Mutating a nanobody against a rice PUM-HD protein

The target was a PUM-HD domain-containing protein from rice (Oryza), possibly a single domain of it. The site was a helical surface mixing hydrophobic and polar side chains.

Target sequence: MMVMRLKGLMVMMSCQKYGSNVIEKCLTFGSIHDRLVIAADITGAGEDQILMMMMDEHGNYMIQKMLETIADEWVVDLIVTVVNRNFFRLIHNIHGRHVLARLQIMLAARERRRLLALLTPPLDYMG

Starting nanobody: EVQLVESGGGVVQPGGSLRLSCVASRITIRFYFMAWYRQTPGNQRDWLATILIAGGIQYADSVKGRFTVSRDNAKNTVYLQMNSLRPEDTALYYCRDALGDYWGQGTLVTVSS

In silico complex, binder last:
């Protein structure tokens, strides 16, 4: 299994031109197990490594892709924590700003969907 | 489209206080990095403070201890409480999504004797 062979290397691979393409494909098309292995490796690398990814020309997109493909709130909560502790650095870095913008959009969209589900059940799909 | 409306500006004596309001529509400010800026004629807009998504507030050194930011999520409003005002605080004040590119009309604060 390719994902298990890359365990311990996900941060480094995510910050390289060709390595990031491999990680992206695994996040997008991989099994739920593959996604969780990637998420665990990246989040387990620690705050400094996650911050480095957020400010990297390739790594920032991998953080965004991870947020898009993994529904677990613990991943989102960790990313929010890193962002809040490092906001000044991220807002002044072009790659960091992409992560911040994605997080805003994602959180607002999740809340909108949650509220609609509570207040107005989904309409019949033919109308 | 997103609209941010600043209000609460006015004329005040040195040492006085004002509270500015920023009411948002079409976004939920709870999930946005919201920031206050000010501008004097002929100068770039200066960043003053940012309120973060999960809480926490960052202030520029020039206003730390005198200005306080708060947020009322139920009213979709960010506030800037300005205390111990000085003549150099005279400016047009803006709120904005910290990542955004759009500026409203702002609210004018004049500090003069």
């Amino acid at each position: 299994m390719m994902v298990m062979r890359l365990k311990g290397l996900m941060v480094m691979m995510s910050c390289q031109k060709y390595g990031s393409n491999v990680i992206e494909k695994c996040l997008t098309f991989g099994s739920i197990h593959d996604r969780l292995v990637i998420a665990a490796d990246i989040t387990g690398a620690g705050e400094d490594q996650i911050l480095m990814m957020m400010m990297d020309e390739h790594g920032n997109y991998m953080i965004q892709k991870m947020l898009e493909t993994i529904a677990d709130e613990w991943v989102v909560d960790l990313i929010v924590t890193v962002v809040n502790r490092n906001f000044f650095r991220l807002i002044h870095n072009i790659h960091g700003r992409h992560v911040l913008a994605r997080l805003q959009i994602m959180l607002a969209a999740r809340e909108r969907r949650r509220l609609l589900a509570l207040l107005t059940p989904p309409l019949d799909y033919m109308g | 489209e997103v609209q941010l409306v600043e209000s609460g500006g006015g004329v005040v004596q040195p040492g006085g206080s004002l509270r500015l309001s920023c009411v948002a529509s079409r976004i939920t400010i709870r999930f946005y990095f919201m920031a206050w800026y000010r501008q004097t004629p002929g100068n770039q807009r200066d960043w003053l403070a940012t309120i973060l998504i999960a809480g926490g507030i960052q202030y520029a050194d020039s206003v730390k201890g005198r200005f306080t930011v708060s947020r009322d999520n139920a009213k979709n409003t960010v506030y800037l409480q300005m205390n111990s005002l000085r003549p150099e605080d005279t400016a047009l004040y803006y709120c904005r999504d910290a990542l955004g590119d759009y500026w409203g009309q702002g609210t004018l604060v004049t500090v003069s004797s």

Binding effects were inferred from modelled complexes, so structures and outcomes alike were computed, not measured. Numbering runs sequentially along each chain rather than by an antibody scheme. Mutations are always the nanobody's, and the residues they contact are the target's. Each candidate was made from, and compared with, the best design so far, called the reference.

The first candidate was F31S+F33H+D97Y. In CDR1, F31 lay against L107, A108 and E111, and F33 against V83, F87, L100 and Q104; D97 in CDR3 grazed Q104. With these mutations, the modelled complex appeared far less stable than the reference, and no reliable pose emerged. Putting polar residues in place of both phenylalanines was a plausible cause, though D97Y could have contributed.

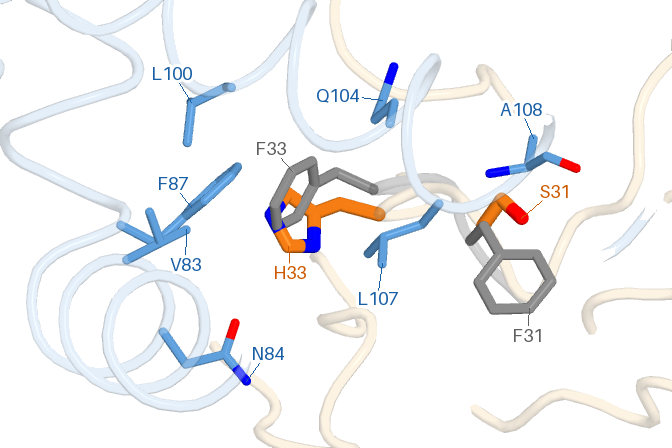
F33H and F31S, laid onto the earlier design's pose near target F87, L100 and L107, with old side chains gray, new ones orange and target residues blue. Dashes in these pictures mark polar contacts in a single prediction; the description keeps to bonds found in a majority of the models.

Next came Y32A+A54Y+A98M. Y32 rested on Q104, while A54 in CDR2 only brushed V80 and N84, and A98 brushed F87, I91 and target R97. The predicted verdict was improved binding, and this became the reference. Y54 packed on V80 and M98 on F87, while A32 hardly reached Q104, whose backbone hydrogen bond with the nanobody moved from F33 to F31. The larger side chains probably covered spare hydrophobic surface, but no mutation was isolated.

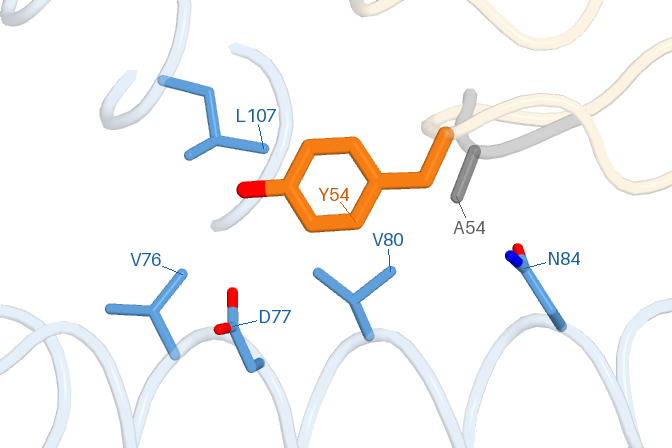
A54Y beside target V76, D77 and V80.

F33S replaced the ring lying on V83, F87 and L100. It was expected to weaken binding greatly. Serine kept only F87, and the F31 hydrogen bond to Q104 disappeared. A small polar residue presumably left this hydrophobic patch uncovered.

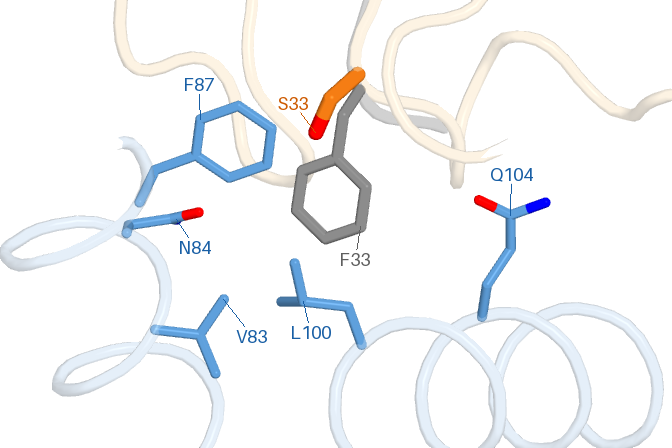
F33S among target V83, F87 and L100.

L52I+L99I changed two leucines, L52 on N84 and F87, and L99 on target R97, L100 and A101. Under this pair, predicted affinity went down. I52 kept its partners, but I99 stopped packing on R97 while retaining the backbone hydrogen bond to it, and F31 lost its bond to Q104. Isoleucine's branching near the backbone may have fitted position 99 poorly.

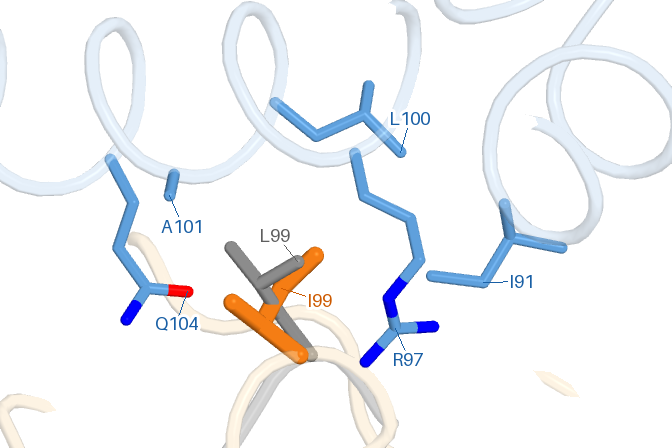
L99I near target R97, L100 and A101.

In A32H+L52Y+D97S, A32 had scarcely met Q104, L52 sat on N84 and F87, and D97 had no lasting contact. Built into the reference, the mutations loosened modelled binding severely. H32 and F33 packed on Q104 and Y52 kept leucine's partners, but T50 left F87 and the F31 hydrogen bond broke. The added rings may have crowded the interface.

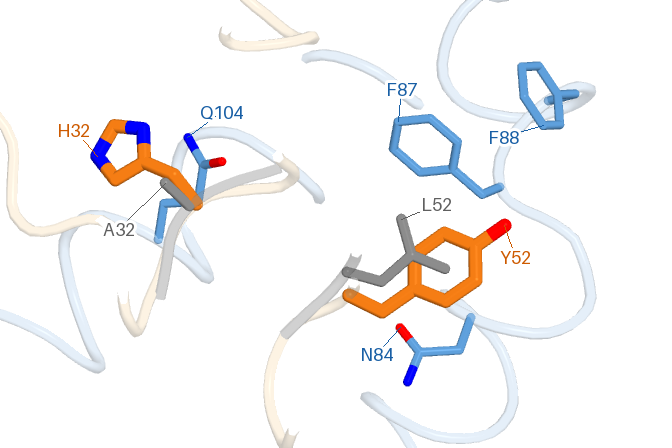
L52Y and A32H near target N84, F87 and Q104.

L99R altered the leucine tucked against target R97, L100 and A101. Carrying it, the predicted complex looked far less stable and had no dependable pose. A positive charge on a largely hydrophobic patch, beside the target's own arginine, was the likely trouble.

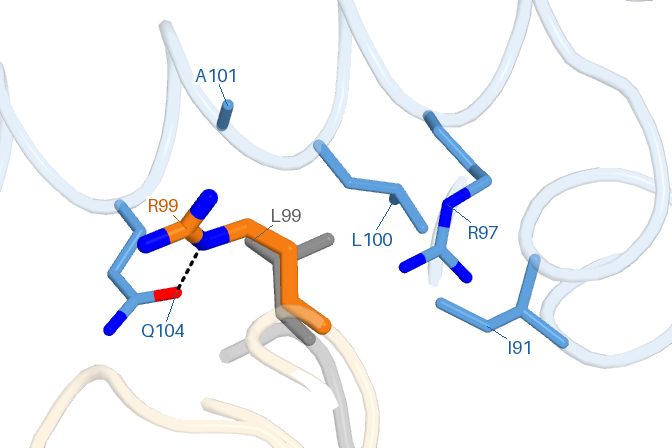
L99R near target I91, R97 and L100.

T28S+L52V involved a threonine with no persistent contact and the leucine on N84 and F87. Computed binding was steady, and the reference stayed. S28 remained out of contact and V52 kept both partners, suggesting that a smaller aliphatic residue sufficed there.

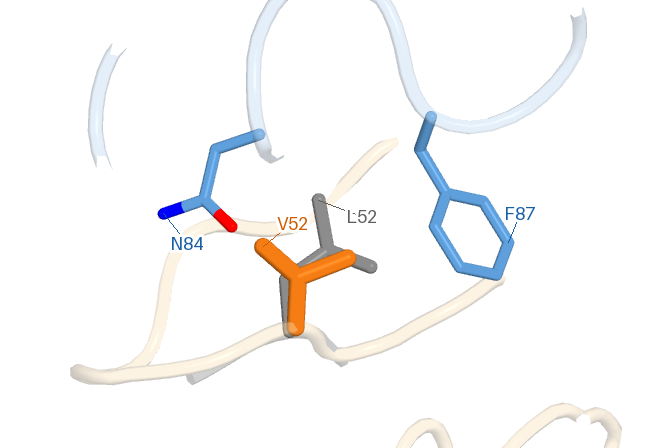
L52V beside target N84 and F87.

F31Y+L52I+G56N changed the ring on L107, A108 and E111, the same leucine, and a CDR2 glycine without regular contacts. The set was expected to leave binding about as it was. Y31 kept its contacts, I52 held only F87, N56 reached N84, and I53 gained V83. That L52I was tolerated here pointed to L99I in the earlier loss, without proving it.

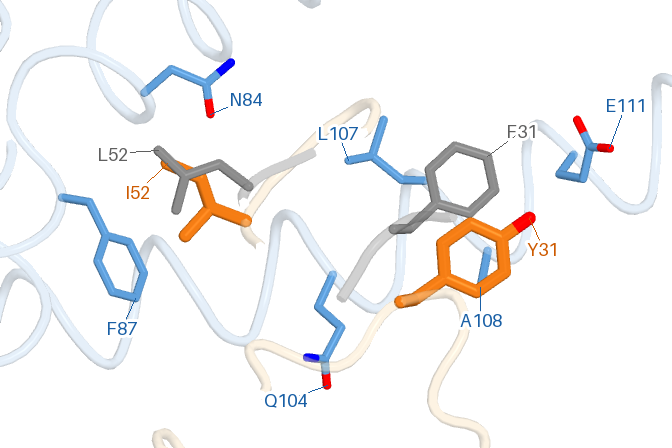
F31Y and L52I with target N84, F87, L107 and E111.

G56H+M98D replaced that glycine and the methionine on F87. Predicted affinity held steady. H56 skimmed N84, D98 packed on I91 instead of F87, and the F31 hydrogen bond was lost. The contacts did not explain why a charge was tolerated here.

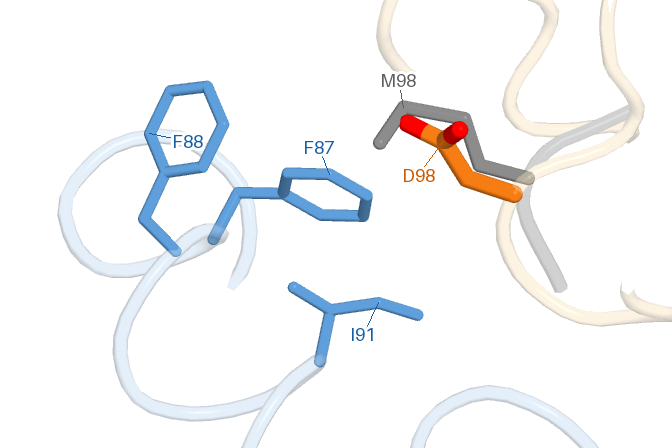
M98D near target F87, F88 and I91.

A32T enlarged the alanine at the edge of Q104. It preserved modelled binding. Threonine was just as marginal a contact, and the F31 hydrogen bond again vanished, so that bond seemed dispensable.

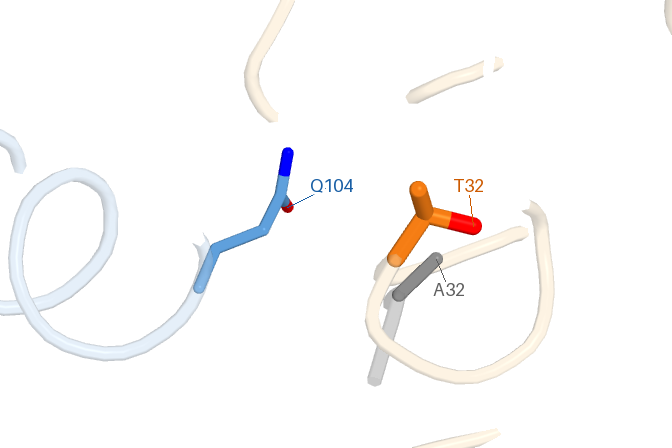
A32T beside target Q104.

F31Y was then tried alone, on the ring covering L107, A108 and E111. The modelled complex appeared about as stable as the reference. Tyrosine kept that packing and the backbone bond to Q104. Neighbouring R30 lost both a salt bridge to E111 and an unfavorable approach to R114, changes that may have cancelled.

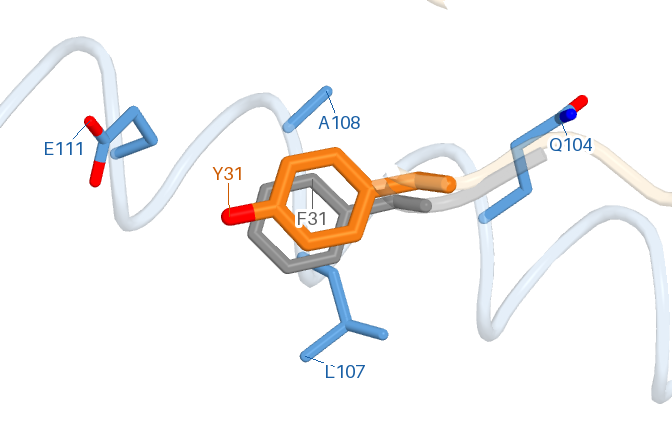
F31Y against target L107, A108 and E111.

L52F+I53N+M98F changed L52 and M98, both on F87, and I53, which packed on V80 and L103 with a backbone hydrogen bond to N84. The predicted verdict was much worse binding, with no trustworthy pose. Extra rings around F87, a polar residue at 53, or both could have been responsible.

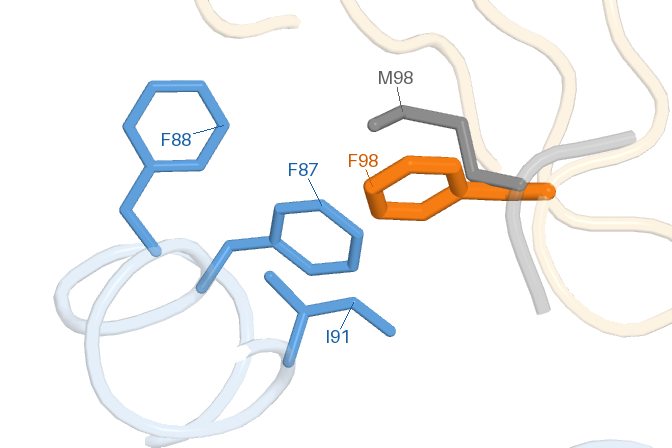
M98F near target F87, F88 and I91.

G56A+G100Y replaced glycines in CDR2 and CDR3, neither in steady contact. The pair was expected to improve binding and became the reference. A56 packed on N84, Y100 hydrogen-bonded to Q104, and nanobody M98 extended to F88. The added contacts or stiffer loops might have helped.

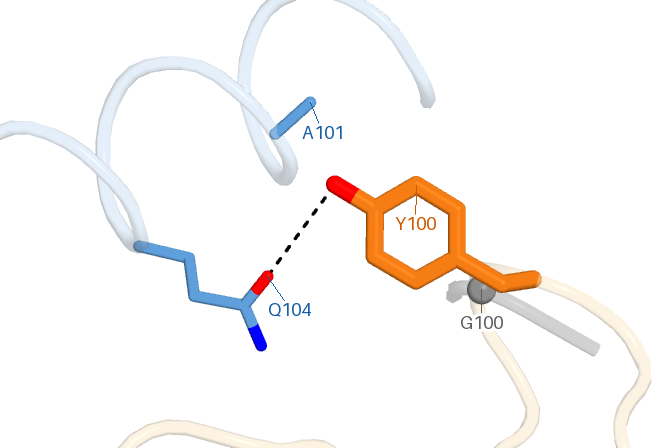
G100Y beside target A101 and Q104.

I53L reshaped the residue on V80, L103 and L107. Under this mutation, predicted affinity went up, and it was carried forward. Leucine kept those partners and the backbone bond to N84, while R30 gained packing on E111 and Y54 on D77. Its different branching probably let the surrounding loops settle more closely.

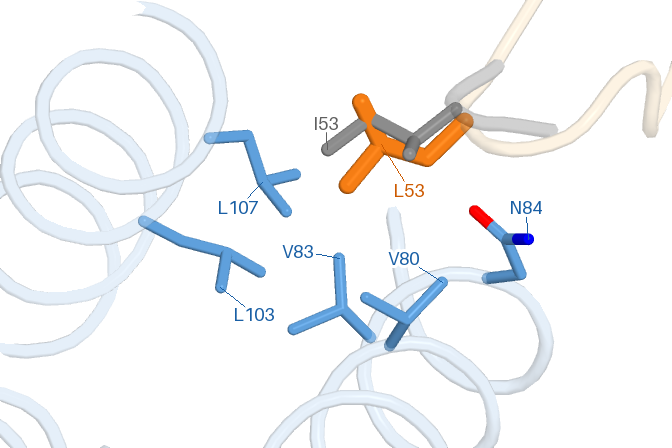
I53L among target V80, L103 and L107.

I29V shortened a CDR1 residue with no lasting target contact. Introduced into the reference, it preserved computed binding and was not kept. Valine also stayed clear of the target, and although F33 lost V83, this apparently mattered little.

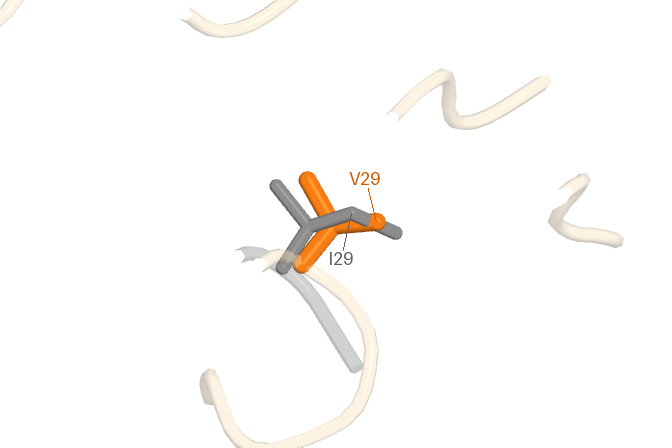
I29V, with no target residue close enough to draw.

F31N+A32S+A56G changed the ring on L107, A108 and E111, the alanine near Q104, and the alanine on N84. The predicted complex appeared about as stable as the reference. N31 packed on Q104 and L107 without the backbone bond, S32 hydrogen-bonded to Q104, G56 hardly reached N84, and Y54 gained L107. The new contacts may have compensated, and position 31 evidently did not always need a ring.

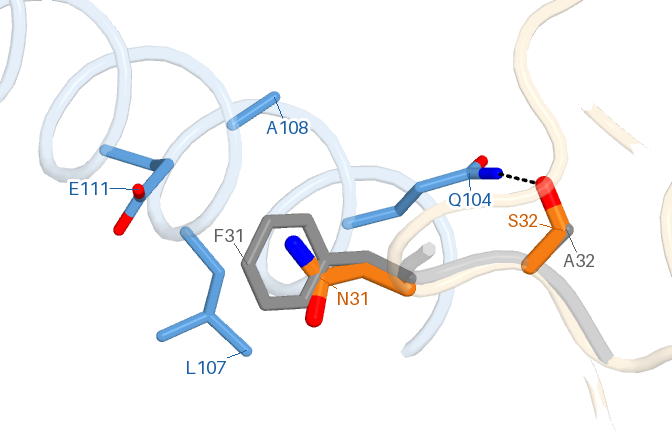
F31N and A32S near target Q104, L107, A108 and E111.

L99W enlarged the leucine on I91, target R97, L100 and A101. Computed binding worsened. Tryptophan kept these contacts, and L53 and Y54 gained others, but F31 lost L107, F33 lost V83 and A56 lost N84. The bulky ring probably shifted the nanobody on the site.

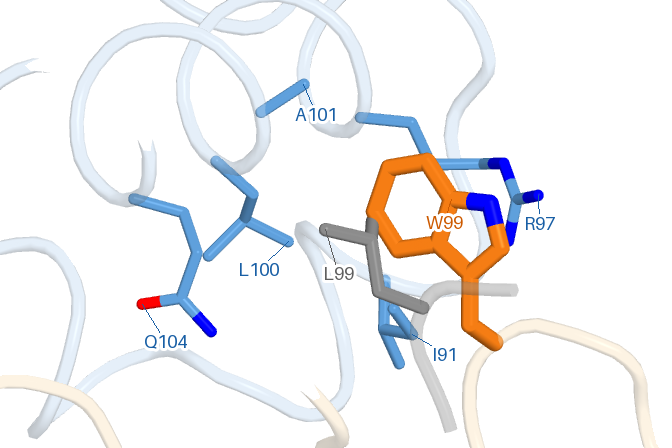
L99W among target I91, R97, L100 and A101.

I57T altered a CDR2 residue that made no consistent contact. It was expected to leave binding as it was. Threonine made none either, which likely explained the indifference.

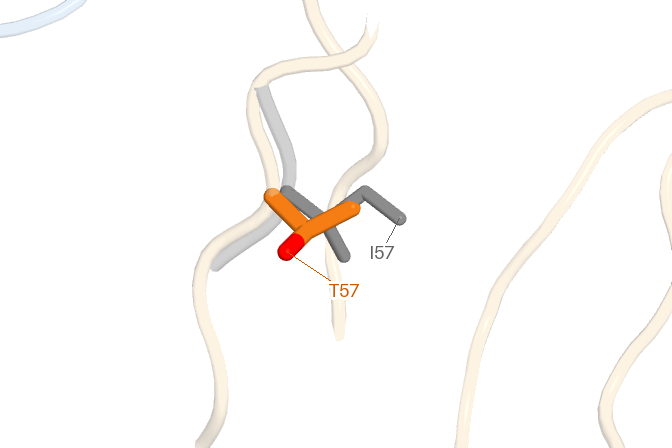
I57T, with no target residue near enough to show.

Y100N replaced the tyrosine hydrogen-bonded to Q104. Predicted affinity held steady, and the reference stayed. Asparagine only grazed Q104, so that hydrogen bond alone was unlikely to explain the earlier gain from G56A+G100Y.

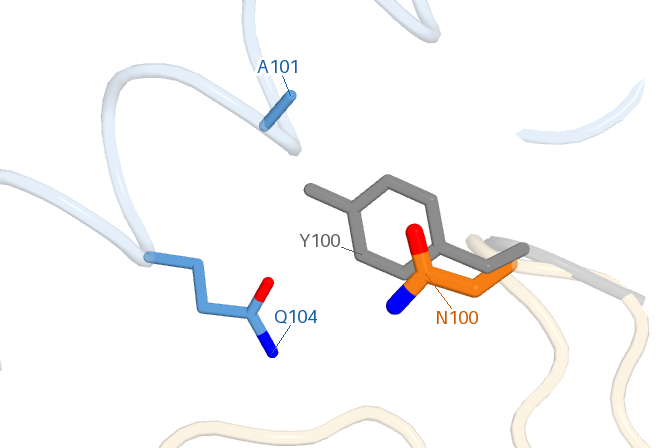
Y100N beside target A101 and Q104.

The best design overall carried Y32A+I53L+A54Y+G56A+A98M+G100Y. It was predicted to bind far better than the starting nanobody, with a confidently modelled interface.

Final nanobody: EVQLVESGGGVVQPGGSLRLSCVASRITIRFAFMAWYRQTPGNQRDWLATILLYGAIQYADSVKGRFTVSRDNAKNTVYLQMNSLRPEDTALYYCRDMLYDYWGQGTLVTVSS

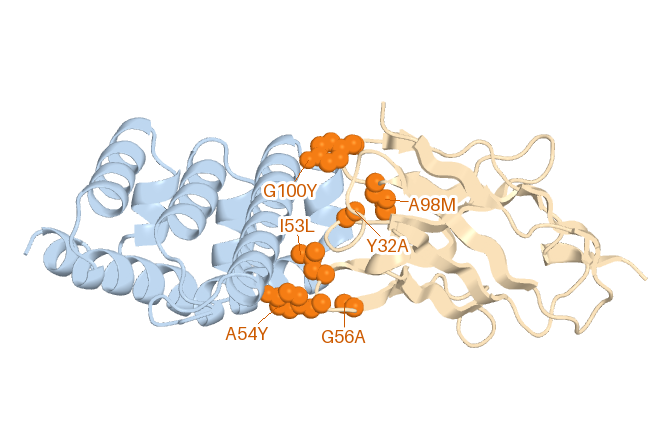
The whole final complex, target pale blue and nanobody pale orange, with side chains that differ from the start as orange spheres.

The predictions favored well-fitted hydrophobic side chains on this target. The clearest needs in the nanobody were phenylalanine at 33, covering target V83, F87 and L100, and leucine at 99, against target I91, R97, L100 and A101. Leucine was preferred to isoleucine at 53, on target V80, L103 and L107. Position 52 accepted leucine, valine or isoleucine beside target F87, whereas both candidates with a ring there fared far worse, albeit with other mutations present. A small residue at 32, tyrosine at 54 and methionine at 98 helped as a set, as did alanine at 56 with tyrosine at 100. Positions 31, 56, 98 and 100 nevertheless tolerated alternatives, and no single hydrogen bond to target Q104 looked essential. The predictions argued most clearly against a small polar residue at 33, and against positive charge or extra bulk at 99.